# Designing a minibinder against a Porphyromonadaceae peptidase-domain protein

Our target was a peptidase S24/S26A/S26B/S26C domain-containing protein from Porphyromonadaceae, possibly a single domain of it. The site took in one face of a helix, the neighbouring strands and nearby loops, and mixed hydrophobic with charged side chains.

Target sequence: MAGLIEKDGKQSTMTVDSDVFFHEILARVNSGKRVKIRAKGSSMLPLVRSTKDVIFLSALTPDSIQEGRLLLVRIPRGYVLHRVEHVEGRRITLRGDGNPYQRERCTPDQVLAEATAVQRGKRLIELGSRLWWRYEHLWPKNDLVRRICLALYRRTLLRWGL

Starting minibinder, 80 residues: QEYELTKDISLGYKNFRPRIKKDGTLEIIYLPNKKLTEKELEEEREGFAIFLRALWDWAEKNKYKLVPYWGGAIFKLKKQ

The two are predicted to dock like this:
């Protein structure tokens, strides 16, 4: 449990310890509420744009741990929300849609919640919708192809706010 | 203007102070800063829990849309 205090005590920052933050988010999620968090970072591009889009977190169901789902997991370096790439027994491989190469491995006990919708601008993209299916299945899985698609997306549509 | 929200709710939490910017962004400012013991860290966790629950309840009661940013130090607050 680290990071609640910023390094120069008097230079108070906008940072809260991630464990403290997610403890409260998960308490609310696990009470049956669907909790909104505004995204930060680029690891779930193109679906989730940093600081623009809103992630809707829901409690886990028996069906949450399967390929294609977006899971909030705790790993040694912190919390990530990434897509399940593969499940083999108790081994779960995750990769952010915005990551061409980097993957994470975890076990079910590290899985905390599921993202069941994304508010992308004016569009609410729900789990199970046609648009959700397109982001899940039409985004390339090949490492190099994904890198090229991300580079193109960042230079064009993302620059235009899309 | 930064403290307009605090007039409407008494957040009273010793190490956390809400600050609302004119664009609707809420920040949490951590005021007393020293290296905390494990017990003091537990108290800070409890304090944040109480603060966040109070803020969510206040927002619902007063028809504000409250969406935290990932990391928890910033919340977007918008009147419905």
């Amino acid at each position: 449990m680290a990071g609640l205090i910023e390094k120069d005590g008097k230079q108070s920052t906008m940072t809260v310890d991630s464990d403290v933050f997610f403890h409260e988010i998960l308490a609310r999620v696990n009470s049956g509420k669907r909790v909104k968090i505004r995204a930060k970072g680029s690891s779930m591009l193109p679906l989730v744009r940093s600081t623009k889009d809103v992630i809707f977190l829901s409690a886990l169901t028996p069906d949450s741990i399967q390929e294609g789902r977006l899971l909030l997991v705790r790993i040694p370096r912190g919390y990530v929300l990434h897509r399940v790439e593969h499940v083999e027994g108790r081994r779960i491989t995750l990769r952010g849609d915005g990551n061409p190469y980097q993957r994470e491995r975890c076990t079910p006990d590290q899985v905390l919640a599921e993202a069941t919708a994304v508010q992308r601008g004016k569009r609410l993209i729900e789990l199970g919708s046609r648009l959700w299916w397109r982001y899940e299945h039409l985004w390339p899985k090949n490492d190099l192809v994904r890198r090229i698609c991300l580079a193109l997306y960042r230079r064009t549509l993302l620059r235009w706010g899309l | 203007q930064e403290y307009e929200l605090t007039k409407d709710i008494s957040l009273g939490y010793k190490n956390f102070r809400p600050r609302i910017k004119k664009d609707g962004t809420l920040e949490i400012i951590y005021l007393p800063n020293k290296k905390l013991t494990e017990k003091e860290l537990e108290e800070e966790r409890e304090g944040f829990a109480i603060f966040l629950r109070a803020l969510w309840d206040w927002a619902e009661k007063n028809k504000y849309k409250l969406v935290p940013y990932w990391g928890g130090a910033i919340f977007k607050l918008k009147k419905q």

At the outset, the binder's second helix lay against target V20, E24, I25 and R28, while its third strand and the following loop ran alongside target K36 to R38. Every structure and binding effect here was computed, not measured. At each step, a script mutated the best binder so far, which we call the parent.

1. We began with W70F, in that loop, which was predicted to bind more weakly. The tryptophan had nestled among target F22, I37, L72, Y79, V80 and L81, its backbone hydrogen-bonded to that of target R38. The variant could not be placed reliably, so we can only infer that a smaller ring filled this hydrophobic pocket less well.

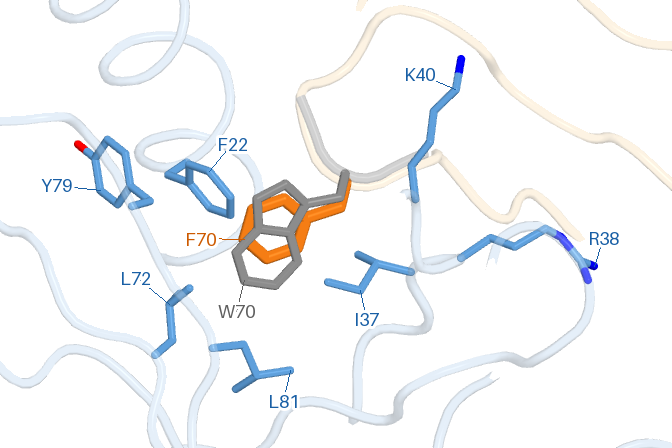
W70F is shown with the old side chain gray, the new one orange, and target residues including F22, I37, L72, Y79 and L81 blue. Throughout, dashed lines are the polar contacts of just the one model drawn; some don't hold up in repeat predictions, and the text doesn't count them.

2. With R53L, V67I and P68R, the modelled interaction got much weaker. Binder R53 had formed a salt bridge from the helix to target E24. On the third strand, V67 had rested against target K36 to R38 and V54, while P68 met target F21 and the backbone of R38. No dependable pose emerged, and any of the three mutations could be responsible.

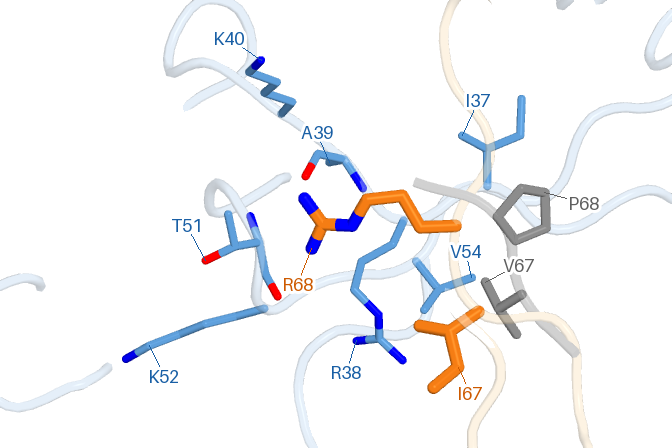
P68R and V67I are overlaid on the parent's pose, near target I37, R38 and V54.

3. Next came I29Q, E44V and W70N, expected to give a far weaker binder. Its placement was uncertain, but only W70 of the three had held steady contact with the target. Putting a small polar amide in that hydrophobic pocket was the likeliest cost.

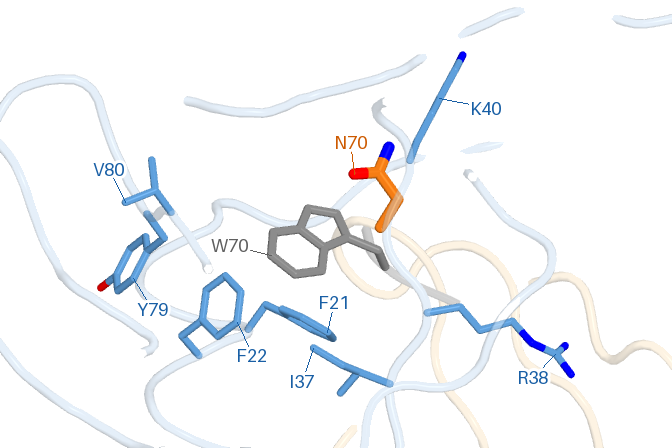
W70N appears with target F21, F22, I37, R38 and Y79.

4. The combination E27Q, L31V and E44D was predicted to be damaging. None of the original residues had gripped the target. Now V31 reached target Q11, D44 grazed target M14, and the binder shifted. Despite gains including a salt bridge from D57 to target R28, R45 and F48 left target V20 and W70 left target I37, perhaps a poor trade.

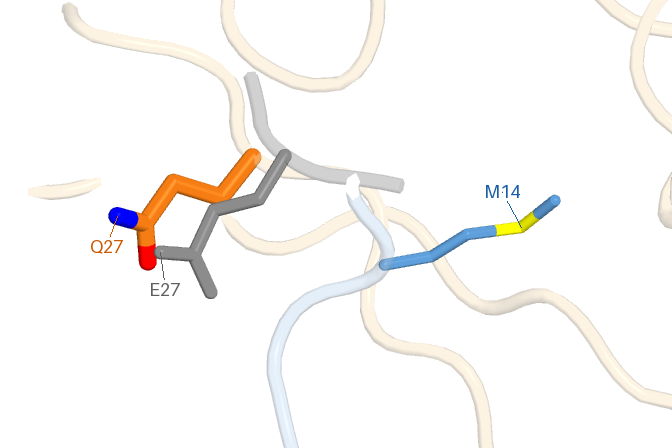
E27Q is shown beside target M14.

5. A73F, in a loop, was predicted to be tolerated, with little change in binding. Alanine had touched target M14; phenylalanine also reached target T15 and V16, but binder F48 lost target V20. Gain and loss may have cancelled, and we kept the starting design.

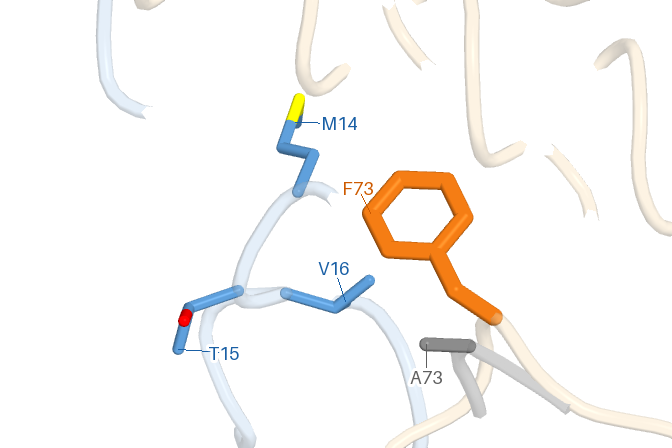
A73F is drawn with target M14, T15 and V16.

6. The modelled interaction weakened with W56L, on the second helix. Tryptophan had spanned target I25, R28 and V35, whereas leucine reached only R28, and the pose moved. This patch seemed to need a broader side chain.

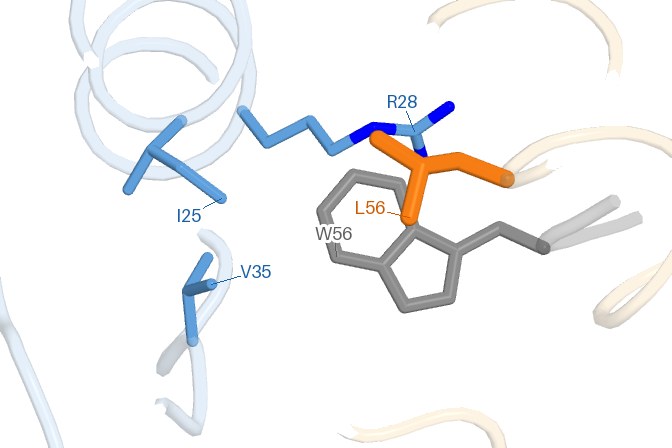
W56L appears beside target I25, R28 and V35.

7. A variant carrying Y30P, N33T and I74M was predicted to bind more weakly. On the second strand, Y30 had brushed target L4; P30 brushed target S12 and T13 instead, T33 skimmed target M14, and M74 made no lasting contact. As the binder moved, W70 lost target I37 and L81. Proline lacks a backbone NH and suits strands poorly, though its effect was not isolated.

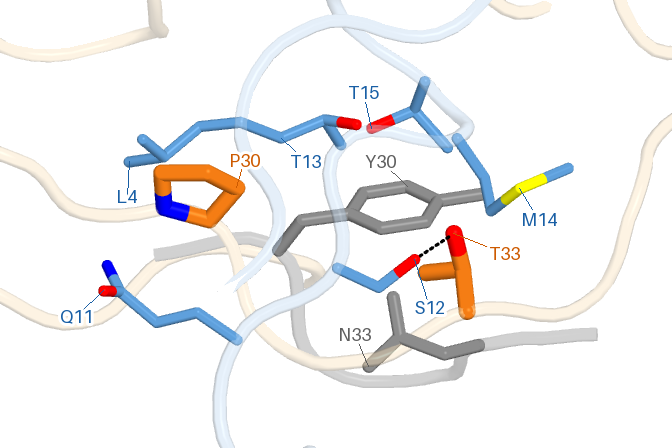
Y30P and N33T are shown near target L4, S12, T13 and M14, with the parent overlaid on the new pose.

8. D23K, L31Q and W56F together were predicted to bind more tightly, and this became the parent. K23 had no steady partner, Q31 just reached target K7, and F56 retained target I25 and R28. In the shifted pose, L52 gained target F21 and K76 gained target R38, while A49 lost target E24. An aromatic ring apparently covered the patch better than leucine had, but we cannot credit W56F alone.

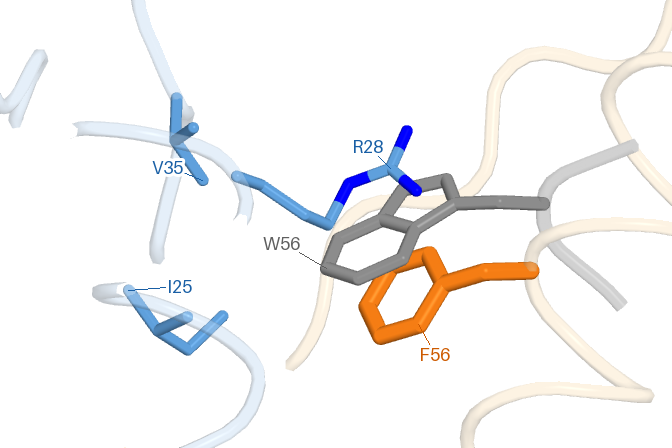
W56F is drawn with target I25, R28 and V35.

9. Then came Q31M, P32I and L52F, predicted to be severely damaging. In the loop, M31 met target Q11 and I32 grazed target S12. On the helix, F52 touched target F21 and E24, just as leucine had. However, W70 lost target I37, L72 and L81, suggesting that added bulk had nudged the binder away from its pocket.

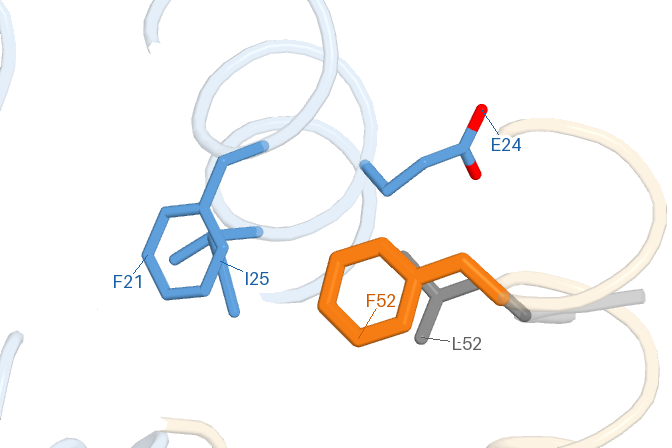
L52F appears with target F21, E24 and I25.

10. R45E, on the second helix, was expected to make a weaker binder. Arginine had formed a salt bridge with target D17. Glutamate still touched target V20 but put a negative charge beside that aspartate, probably turning attraction into repulsion.

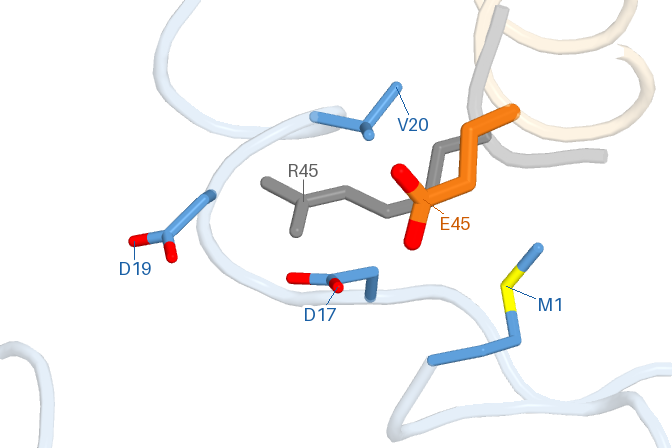
R45E is shown among target M1, D17, D19 and V20.

11. With R19Y, Y69D and W70V, predicted binding became far weaker, and no trustworthy pose was found. R19 had made no steady contact, but Y69 had leaned on target R38 and T51, and W70 had filled the pocket. Losing two adjacent aromatic rings plausibly removed much of the loop's grip.

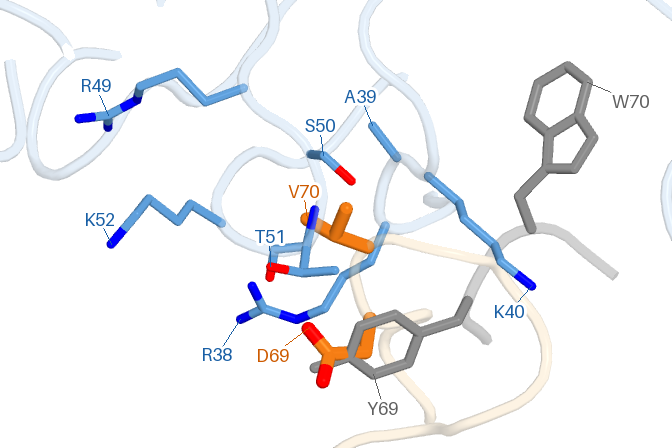
W70V and Y69D are overlaid on the parent's pose, near target R38, A39, K40 and T51.

12. The modelled interaction got stronger with F48Y, which we carried forward. In the parent, this helix residue had touched only target V20; tyrosine reached target M14, V16, V20 and F21. Binder F16 also settled against target M14. No hydrogen bond was seen for the added hydroxyl, so broader packing was the likelier explanation.

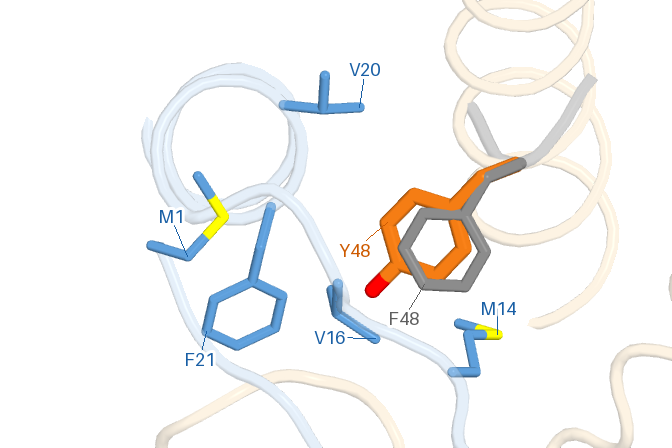
F48Y is drawn with target M14, V16, V20 and F21.

13. I28V, E60P and P68D were expected to yield a much weaker binder. I28 had lacked a steady partner, E60 had formed salt bridges with target R28 and K33, and P68 had sat against target F21. With no reliable pose, we can only suspect the lost charge pairs, a proline disturbing the helix, or an aspartate facing hydrophobic surface.

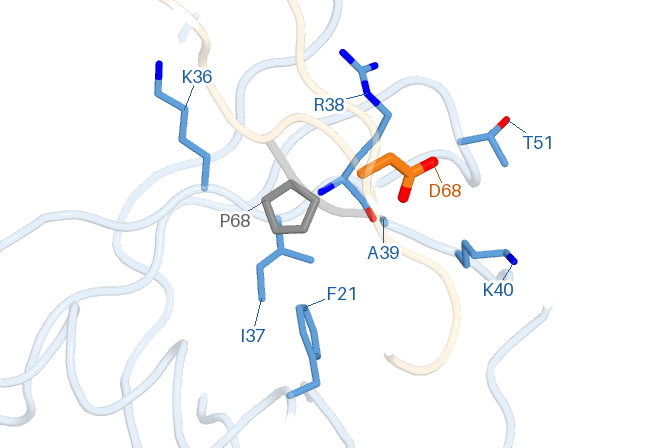
P68D is overlaid on the parent's pose, near target F21, I37 and R38.

14. The trio Y30N, A49R and K76F was predicted to be advantageous and gave us a new parent. N30 kept tyrosine's contact with target M14 and added a backbone hydrogen bond to target S12. R49 lay against target E24, where alanine had only grazed target V20, and F76 touched target R38 as lysine had. Binder E27 also hydrogen-bonded to target T13, and I28 paired backbones with target M14. This zipping of the second strand onto the target may explain the gain, though no single mutation can claim it.

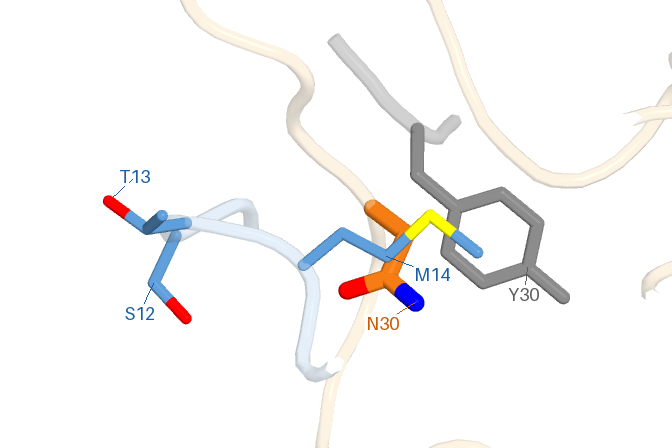
Y30N appears beside target S12, T13 and M14.

15. R17K, on the first strand, left the modelled interaction about the same, and the parent stayed. Both side chains were positive and only skimmed target Q11, so there was presumably little to gain or lose.

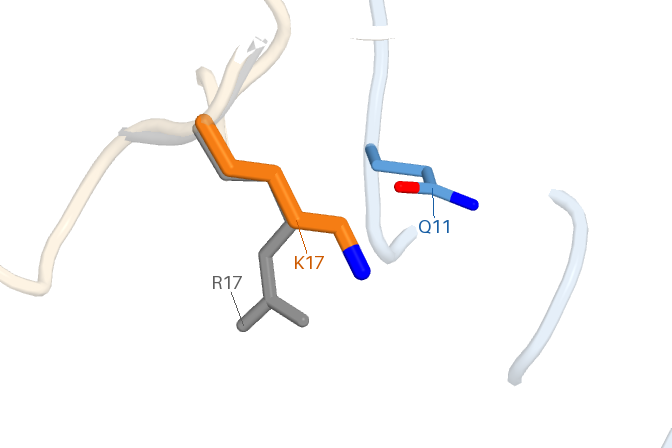
R17K is shown with target Q11.

16. The W70L variant was predicted to bind far more weakly. Leucine kept target F22, I37 and A39 and the backbone bond to R38, but lost target L72, Y79, V80 and L81. The pose shifted, and N30 lost its bond to target S12. Being hydrophobic was apparently not enough without tryptophan's reach.

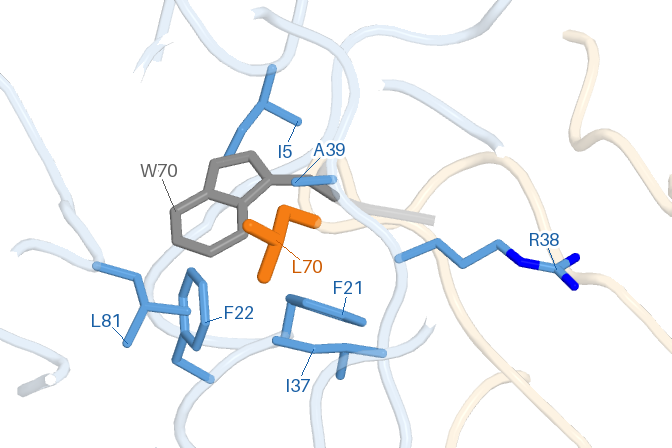
W70L is drawn with target F22, I37, R38, A39 and L81.

The best design came from step 14 and carried D23K, Y30N, L31Q, F48Y, A49R, W56F and K76F. It was expected to be a far stronger binder than the starting design, with a confidently modelled interface.

Final sequence: QEYELTKDISLGYKNFRPRIKKKGTLEIINQPNKKLTEKELEEEREGYRIFLRALFDWAEKNKYKLVPYWGGAIFFLKKQ

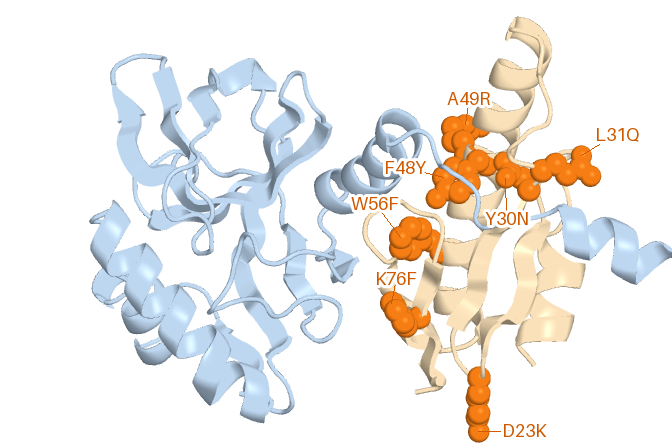
The final complex is shown with the target pale blue, the binder pale orange, and side chains that differ from the start as orange spheres.

So what did this target want? Above all, the predictions favored tryptophan at binder position 70, reaching from target F22 and I37 across to L72 and L81. Every variant that replaced it fared worse. Beside it, the favored designs kept V67, P68 and Y69 along the target's strand, with backbone hydrogen bonds to target R38.

On the binder's helix, the predictions favored tyrosine at 48 against target M14, V16, V20 and F21, and an aromatic ring at 56 over target I25 and R28. Complementary charges surrounded them: R45 for target D17, R53 for target E24, and D57 and E60 for target R28, although only R45 was tested alone. The best design also paired the backbone of its residues 28 and 30 with target M14 and S12.

The predictions argued against shrinking W70, putting leucine at 56, or placing an acid at 45. Less certainly, because these came with other mutations, they disfavored a charge at binder position 68, extra bulk at 52, and proline at 30 or 60.